# Side-chain replacements in a nanobody against a Sneathia PTS EIIA protein

The target was a PTS EIIA type-4 domain-containing protein from Sneathia.

Target sequence: MDKQFVVITHGKFAEGIKNSLEMLIGKQENLIAVSCYVDEKFNLEKTVKNIIEEYKDKKIVFCTDIFGGSVNNYLSSLVNDVDKFLVTGINLSLLIELVSDQENDNCNELLELSVMEARNQLKQCKKILLEESEEDF

Starting nanobody (both chains numbered sequentially): QVQLVESGGGLVQAGGSLRLSCAASGSMGRIIAMGWYRQAPGKQRELVAAINRYGRANYADSVKGRFTISRDNAKNTVYLQMNSLKPGDTAVYYCNLLLRRSGEFKQYWGQGTQVTVSS

Predicted structure:
Amino acid sequence: MDKQFVVITHGKFAEGIKNSLEMLIGKQENLIAVSCYVDEKFNLEKTVKNIIEEYKDKKIVFCTDIFGGSVNNYLSSLVNDVDKFLVTGINLSLLIELVSDQENDNCNELLELSVMEARNQLKQCKKILLEESEEDF
Amino acid sequence: QVQLVESGGGLVQAGGSLRLSCAASGSMGRIIAMGWYRQAPGKQRELVAAINRYGRANYADSVKGRFTISRDNAKNTVYLQMNSLKPGDTAVYYCNLLLRRSGEFKQYWGQGTQVTVSS
């Protein structure tokens, strides 16, 4: 597979969202979850460096939780238009889009379209008003 | 509206084979995945195999190498070829369709088909 997806978040959110995705579309051999700051031994830079070396022959798509957070800021310094890509604000809809359409060889296009579709899923669910006819009769 | 019609279940001896099929009909959006789940008595429902609209398949570890998922795009039909069946594969098998339509996720389930593997 051409791409490696890395969900990397504060705490265990990455593990939870990976589990939820795989319940819907199956196990993804090219998807890993990284739980940052879960113990005092965690080192973000060492962790990311090891990931980059392990997957150096792939296009790496990093998915972070919070825009401007420490994880996102560090990774923002590493991205390029060649083999290291970054999205933030990961949610289940965004991860589904990224993984299900990964056959798109244009990573920038994949990320842009996936973010657009995911934003369409982020909605306030308003009360559905009943038709007046039932009450008027 | 989407309907899923399953077929191919039954009773088979251990080591035998079965082929499940699931035909989807109705107003389709963009298919994200079609697949098969199973649920044995007293256990949680688990994903067995899924296939995306590009034909990329994913399998549970317990069936990898024995089961093969495939699809016929013209018929919107997904197949599960189950070889080297074991008594542990005994379950109700459910077809599942996950699609995107008008910016919304839609998930549909079949009624289920029983697979029983005798020792």
């Amino acid at each position: 597979m051409d791409k490696q997806f890395v969900v990397i978040t504060h705490g265990k959110f990455a593990e939870g969202i990976k589990n939820s995705l795989e319940m819907l579309i199956g196990k993804q051999e090219n998807l890993i979850a990284v739980s940052c700051y879960v113990d005092e031994k965690f080192n973000l830079e060492k962790t990311v460096k090891n990931i980059i070396e392990e997957y150096k022959d792939k296009k790496i798509v990093f998915c972070t939780d919070i825009f401007g957070g420490s994880v996102n800021n560090y990774l923002s310094s590493l991205v390029n238009d060649v083999d290291k890509f970054l999205v933030t604000g990961i949610n289940l809809s965004l991860l589904i889009e990224l993984v299900s359409d990964q056959e798109n060889d244009n990573c920038n296009e994949l990320l842009e379209l996936s973010v657009m579709e995911a934003r369409n899923q982020l909605k306030q669910c308003k009360k559905i008003l009943l038709e007046e006819s039932e009450e008027d009769f | 509206q989407v309907q899923l019609v399953e077929s191919g279940g039954g009773l088979v001896q251990a080591g035998g084979s079965l082929r499940l099929s699931c035909a989807a009909s109705g107003s389709m959006g963009r298919i994200i995945a079609m697949g098969w789940y199973r649920q044995a008595p007293g256990k949680q429902r688990e994903l067995v195999a899924a296939i995306n609209r590009y034909g990329r398949a994913n399998y549970a570890d317990s069936v990898k190498g024995r089961f093969t998922i495939s699809r016929d795009n013209a018929k919107n039909t997904v197949y599960l070829q189950m070889n080297s069946l074991k008594p542990g594969d005994t379950a109700v098998y459910y077809c599942n369709l996950l699609l995107r339509r008008s910016g919304e996720f839609k998930q549909y389930w079949g009624q289920g088909t029983q697979v029983t593997v005798s020792s």

All structures and outcomes were computed rather than measured, with each effect drawn from a comparison of predicted interfaces.

## Trial 1: L98F/R101Q

Under L98F/R101Q, predicted affinity rose above that of the starting design. In CDR3, Leu98 had only grazed target Leu24 and Ile25, whereas Phe98 packed against these and Ile96. Binder residue 101 made no lasting contact in either form, and binder Arg100 lost its hydrogen bond to target Ser93. The larger ring plausibly filled a hydrophobic gap, although neither replacement was tested alone. Both were carried forward in the reference, the best design so far.

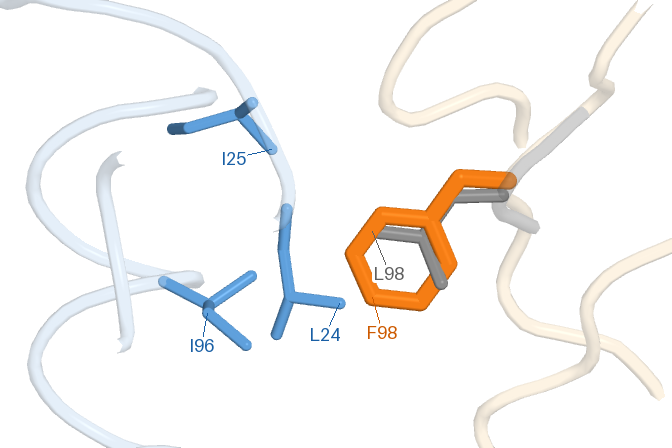
L98F beside target Leu24, Ile25 and Ile96, with the old side chain gray, the new one orange and target residues blue. Here and below, any dashes link polar atoms that lie close in one sampled model; the discussion ignores those that don't recur across predictions.

## Trial 2: Y54K

The predicted verdict on Y54K was an impaired binder. Tyr54 in CDR2 had packed against target Glu103, which lysine scarcely reached despite its complementary charge. Binder Arg56 also lost its hydrogen bonds to target Gln28 and the Val99 backbone, suggesting that the ring helped to position this neighbor.

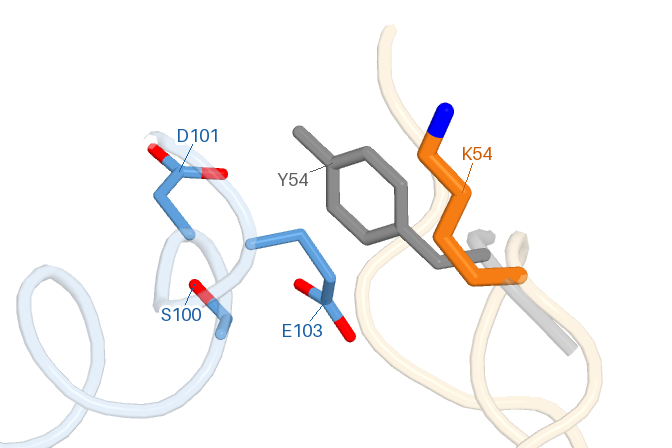
Y54K with target Ser100, Asp101 and Glu103.

## Trial 3: R56V/G103I

The modelled effect of R56V/G103I was to weaken binding greatly, and no reliable pose emerged. Besides its hydrogen bonds, Arg56 in CDR2 had packed against target Gln102 and formed a salt bridge with Glu103. Valine lacks the necessary reach and charge. In CDR3, Gly103 had bonded through its backbone to target Gln121, an arrangement that a branched isoleucine might also have disturbed.

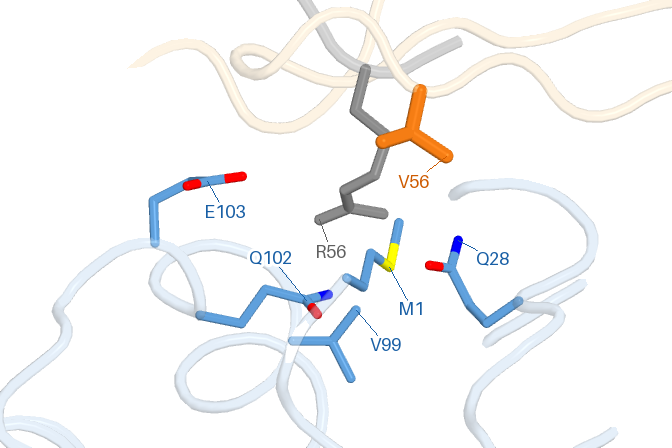
R56V with target Met1, Gln28, Val99, Gln102 and Glu103.

## Trial 4: N58I/F105L

Relative to the reference, N58I/F105L sharply lowered predicted affinity and left the pose uncertain. Asn58 in CDR2 had rested on target Gly26, and Phe105 in CDR3 on target Ser93, Ile96 and Gln121. Isoleucine removed a polar amide and leucine a broad, flat ring; either change could have been responsible.

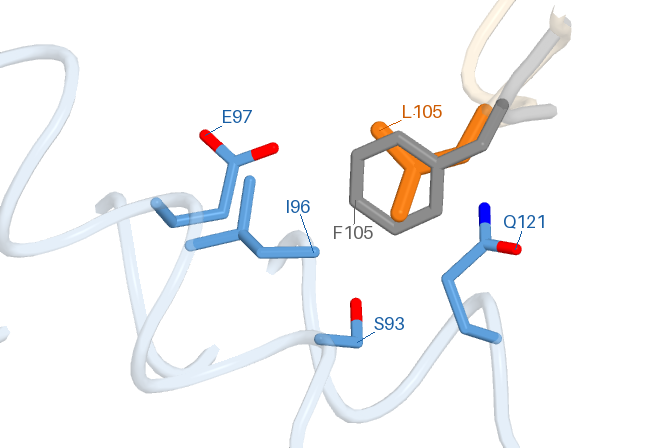
F105L with target Ser93, Ile96, Glu97 and Gln121.

## Trial 5: R56Q/F98P

The R56Q/F98P interface was predicted to bind far worse, and could not be modelled reliably. Glutamine can donate hydrogen bonds but cannot reproduce the salt bridge from Arg56 to target Glu103. Proline removed the ring that had covered target Leu24, Ile25 and Ile96, and may also have distorted the base of CDR3.

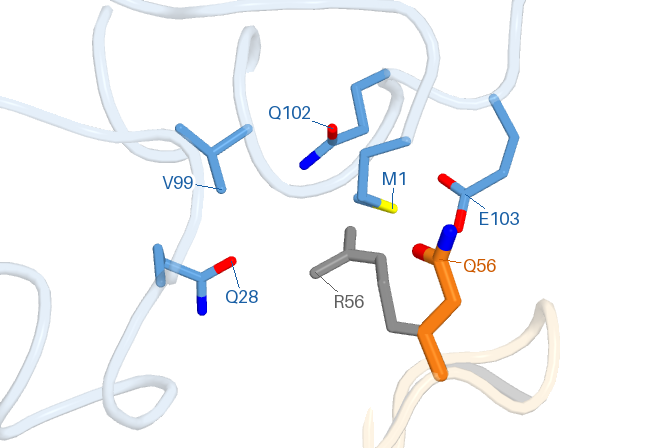
R56Q laid onto the earlier design's pose, with target Met1, Gln28, Val99, Gln102 and Glu103.

## Trial 6: N58D/R100L

The N58D/R100L mutant was expected to bind much less tightly than the reference. No dependable pose was found. Arg100 in CDR3 had formed salt bridges with target Glu97 and Glu117, bonded to the Glu117 backbone and packed against Glu117 and Gln121. Leucine removed that positive charge while Asp58 added a negative one, a combination probably ill suited to this acidic surface.

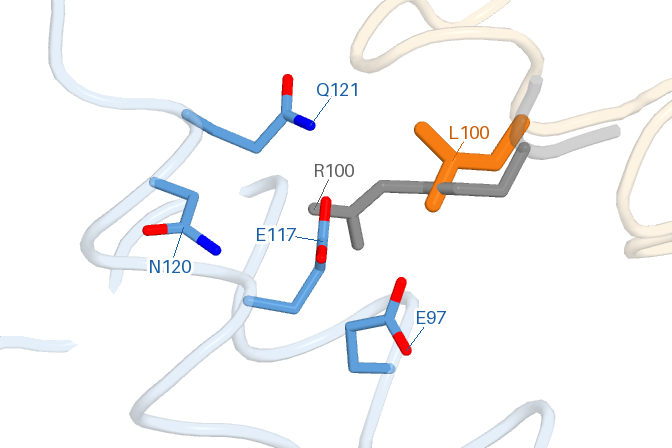
R100L with target Glu97, Glu117, Asn120 and Gln121.

## Trial 7: N58D/F105I

Under N58D/F105I, computed affinity fell steeply, again without a trustworthy pose. Aspartate placed a charge where Asn58 had met target Gly26, and isoleucine probably could not cover target Ser93, Ile96 and Gln121 as the ring had. The separate costs remained unknown.

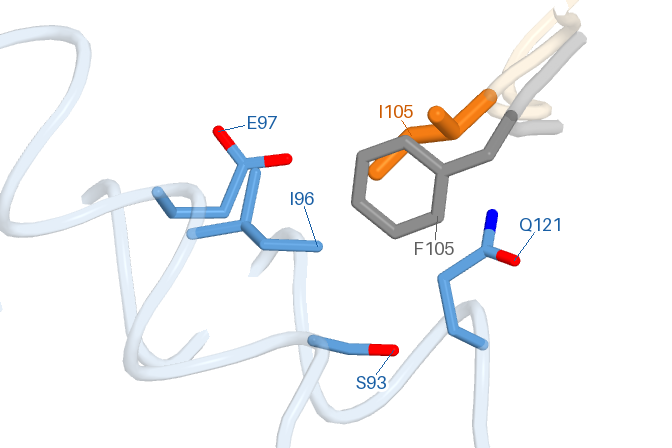
F105I laid onto the earlier design's pose, with target Ser93, Ile96, Glu97 and Gln121.

## Trial 8: R56Y/N58L

R56Y/N58L was judged a severely impaired binder in the prediction, with no well-defined placement on the target. Tyrosine removed the charge paired with target Glu103, and leucine removed the amide beside target Gly26. This largely polar edge of the site seemed a poor match for more hydrophobic side chains.

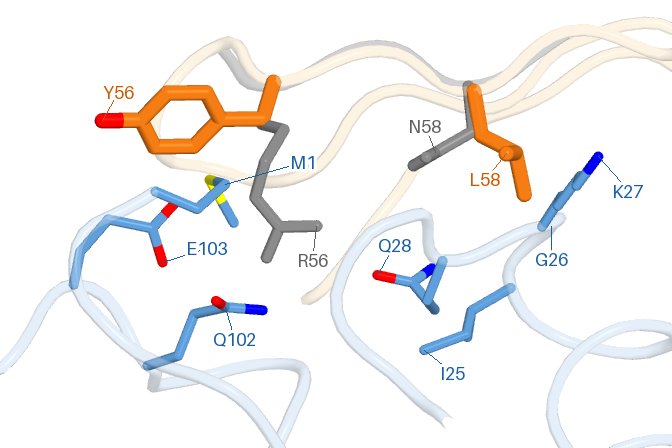
R56Y/N58L laid onto the earlier design's pose, with target Met1, Ile25, Gly26, Lys27, Gln28, Gln102 and Glu103.

## Trial 9: R56W/R100K

What R56W/R100K did to predicted binding was weaken it. Trp56 packed against target Met1 and Lys27 through Asn30 in place of arginine's polar bonds. Lys100 kept the salt bridges to target Glu97 and Glu117 but lost the backbone bond.

The pose shifted. Binder Ile32 gained packing on target Ile25, and Arg53 gained bonds to target Glu103 and the Ser100 backbone. However, binder Tyr37, Asn52 and Lys64 lost their bonds to the target's Met23 backbone, Glu103 and Glu29, respectively. The new contacts apparently did not repay these losses.

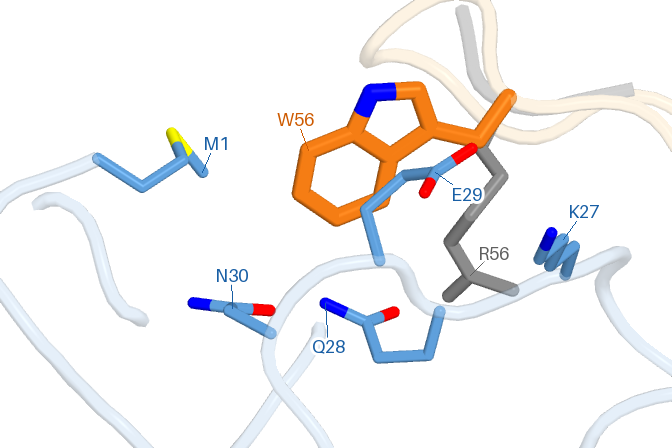
R56W with the old binder laid onto the new pose, beside target Met1, Lys27, Gln28, Glu29 and Asn30.

## Trial 10: Y54Q/R56I

Against the reference, Y54Q/R56I greatly reduced expected affinity and yielded no credible pose. Tyr54 and Arg56 had both engaged target Glu103, by packing and by charge. Removing ring and charge together probably left CDR2 with little hold on that loop.

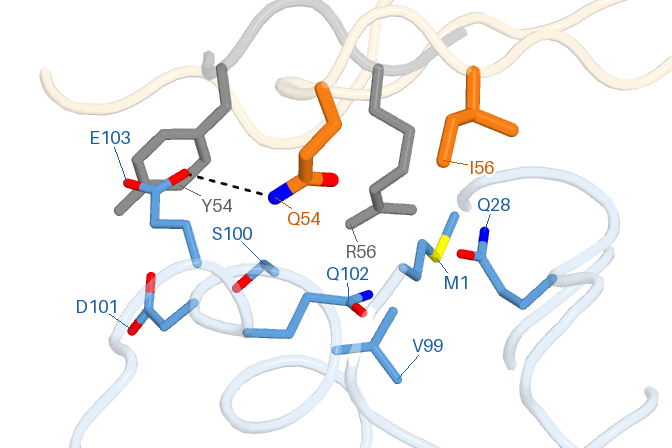
Y54Q/R56I with target Met1, Gln28 and Val99 through Glu103.

## Trial 11: R30K/A50I

For R30K/A50I, the modelled interface bound worse. Arg30 in CDR1 had paired with target Glu97 and Asp101, but lysine retained only Asp101. In CDR2, Ile50 packed against target Ile25, which alanine had hardly reached. Meanwhile binder Ile32 lost its packing on target Ile96, and the Tyr37 and Asn52 hydrogen bonds disappeared. The added bulk may have displaced neighboring contacts.

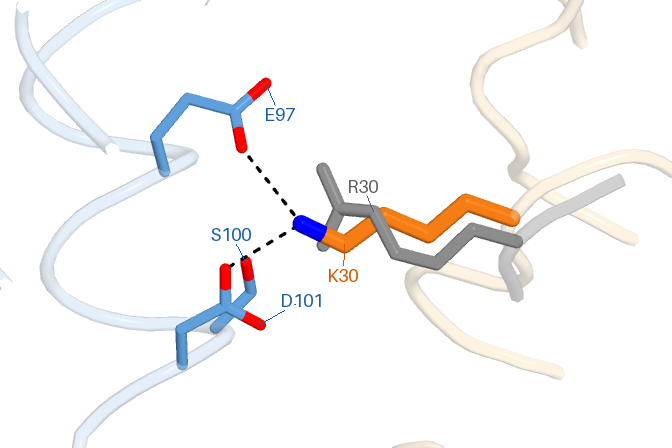
R30K with target Glu97, Ser100 and Asp101.

## Trial 12: G103Q/F105Y

The G103Q/F105Y mutant was predicted to bind far more tightly than the reference. Tyr105 preserved the ring's packing on target Ser93, Ile96 and Gln121 and added hydrogen bonds to Ser93 and Glu97. Gln103 kept the backbone bond to target Gln121 and packed against Asn120, while binder Arg100 lost its packing on Gln121. The hydroxyl plausibly satisfied polar groups beside the ring, although the two replacements were not separated. Both entered the reference.

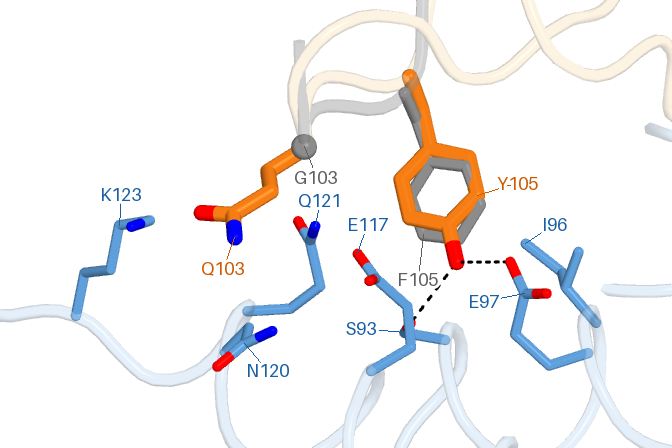
G103Q/F105Y with target Ser93, Ile96, Glu97, Glu117, Asn120, Gln121 and Lys123.

## Trial 13: R100Y/Y105W

Under R100Y/Y105W, predicted affinity dropped sharply. Tyr100 formed hydrogen bonds to target Glu117 and Gln121, but the salt bridges were gone. Trp105 still packed and bonded to target Ser93, yet lost the hydrogen bond to Glu97. Binder Ile32, Asn52 and Arg56 also lost contacts. Leaving target Glu97 without a polar partner in CDR3 was a likely cost.

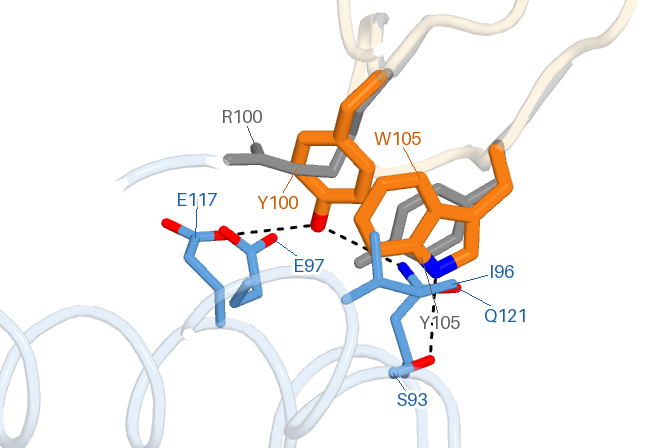
R100Y/Y105W with target Ser93, Ile96, Glu97, Glu117 and Gln121.

## Trial 14: R30G/Y54R

The computed verdict on R30G/Y54R was a weaker binder. Gly30 gave up the salt bridge to target Asp101. Tyr54, which in this reference also bonded to Asp101, became an arginine that merely packed against target Glu103. Binder Arg56 lost the same hydrogen bonds as under Y54K, again suggesting a supporting role for the ring.

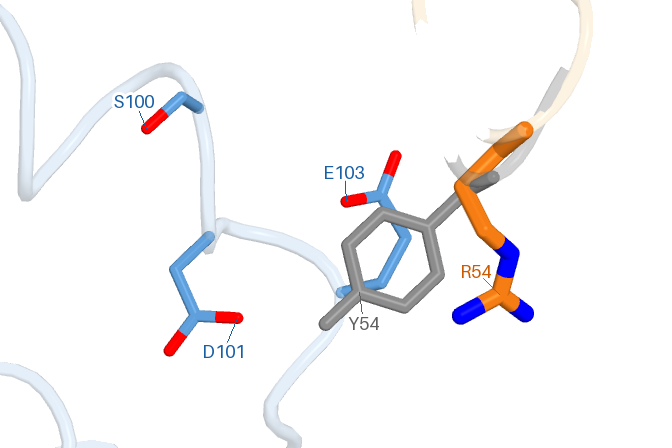
Y54R with target Ser100, Asp101 and Glu103.

## Trial 15: Y59Q

The predicted effect of Y59Q was to strengthen binding. Tyr59 in CDR2 had only brushed target Lys27, and glutamine made no persistent contact, so the gain appeared indirect. Binder Asn58 acquired a hydrogen bond to the backbone of target Ile25, and framework Leu47 packed against its side chain, perhaps because this region settled closer. Y59Q joined the reference.

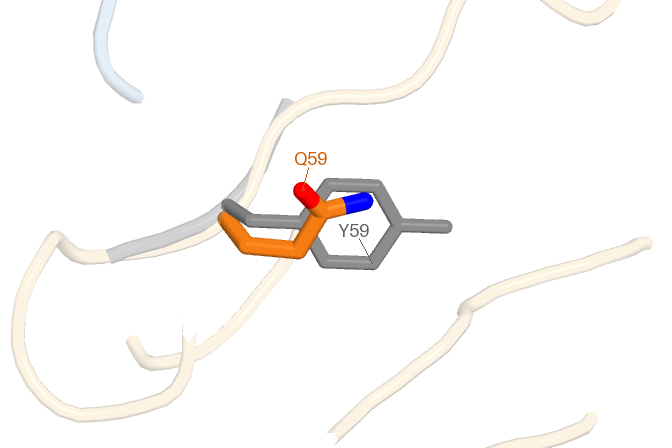
Y59Q, with no target residue near enough to be drawn.

## Trial 16: N58Y/Y105S

Compared with the reference, N58Y/Y105S greatly lowered modelled affinity. Tyr58 still packed against target Gly26 and Lys27 but lacked the bond to the Ile25 backbone. Ser105 bonded to target Gln121 but abandoned Ser93, Ile96 and Glu97. Binder Arg100 regained packing on Gln121, while binder Ala33, Asn52 and Tyr54 lost contacts. Serine was probably too small to substitute for the ring.

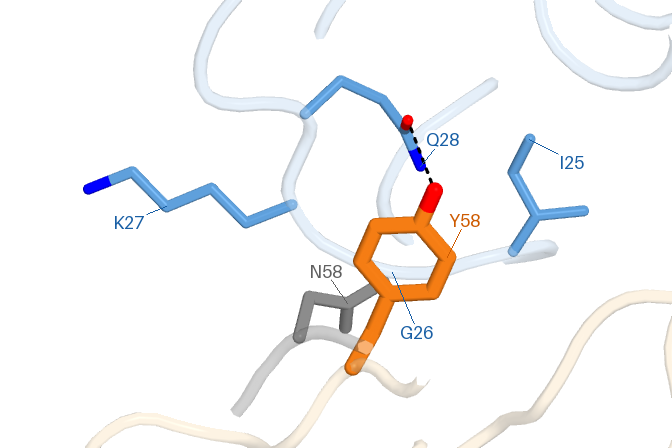
N58Y with target Ile25, Gly26, Lys27 and Gln28.

## Trial 17: R56Y/F98L

For R56Y/F98L, the interface was predicted to bind much worse. Tyr56 packed against target Met1 and Glu103 and bonded to the latter, but lacked the salt bridge and the bonds to Gln28 and Val99. Leu98 again only skimmed target Leu24 and Ile25, and binder Leu47 and Asn52 lost contacts. Both polar anchoring and hydrophobic packing had apparently suffered.

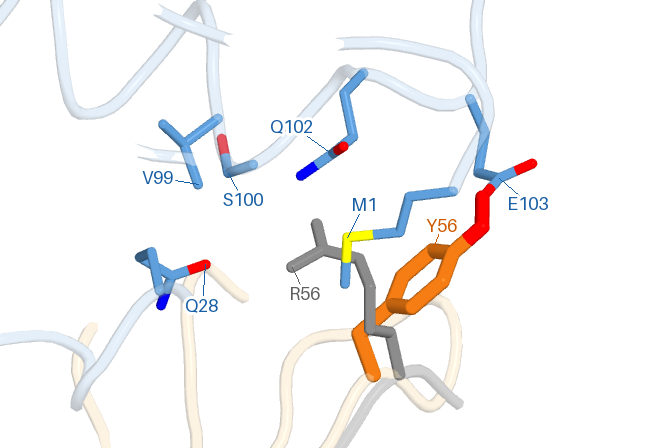
R56Y with target Met1, Gln28, Val99, Ser100, Gln102 and Glu103.

## Trial 18: R30Y/Q103G

The R30Y/Q103G mutant was expected to bind about as well as the reference, which was retained. Tyr30 made only faint contact with target Glu97 and Asp101, where arginine had formed salt bridges. Gly103 kept the backbone bond to target Gln121, and binder Tyr105 lost its bond to target Ser93. Unless the effects cancelled, neither replaced side chain was essential, which pointed tentatively to Tyr105 as the main contributor in trial 12.

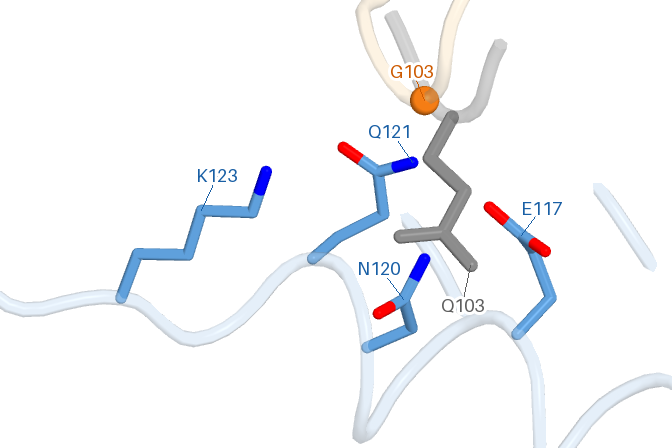
Q103G with target Glu117, Asn120, Gln121 and Lys123.

## The final design

The best design was the reference from trial 15, carrying Y59Q/L98F/R101Q/G103Q/F105Y. It was predicted to bind far better than the starting nanobody, with a confidently modelled interface.

Final sequence: QVQLVESGGGLVQAGGSLRLSCAASGSMGRIIAMGWYRQAPGKQRELVAAINRYGRANQADSVKGRFTISRDNAKNTVYLQMNSLKPGDTAVYYCNLFLRQSQEYKQYWGQGTQVTVSS

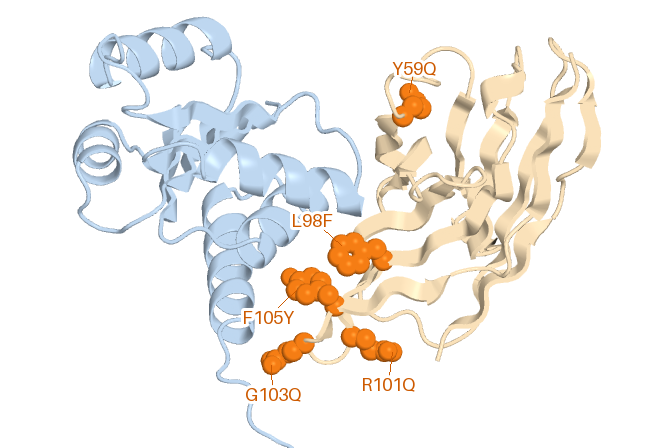
The final complex, with the target pale blue, the binder pale orange and side chains differing from the start as orange spheres.

## What the target wants

The predictions favored aromatic packing in CDR3, flanked by well-placed polar groups. Binder Phe98 covered the hydrophobic patch of target Leu24, Ile25 and Ile96, while binder Tyr105 packed nearby and bonded to target Ser93 and Glu97.

Arginine was favored at binder position 56, facing target Gln28, Val99 and Glu103, and at 100, facing target Glu97 and Glu117. CDR2 did best with tyrosine at 54, asparagine at 58 and glutamine at 59. Every variant altering 56, 58 or 100 fared worse, though each carried another replacement. Binder positions 30 and 103 appeared more tolerant.

The predictions argued against smaller side chains at binder positions 98 and 105, the loss of positive charge at 56 or 100, and basic residues in place of Tyr54. On this acidic surface, added charge or bulk did not appear to pay when it came at the cost of existing hydrogen bonds.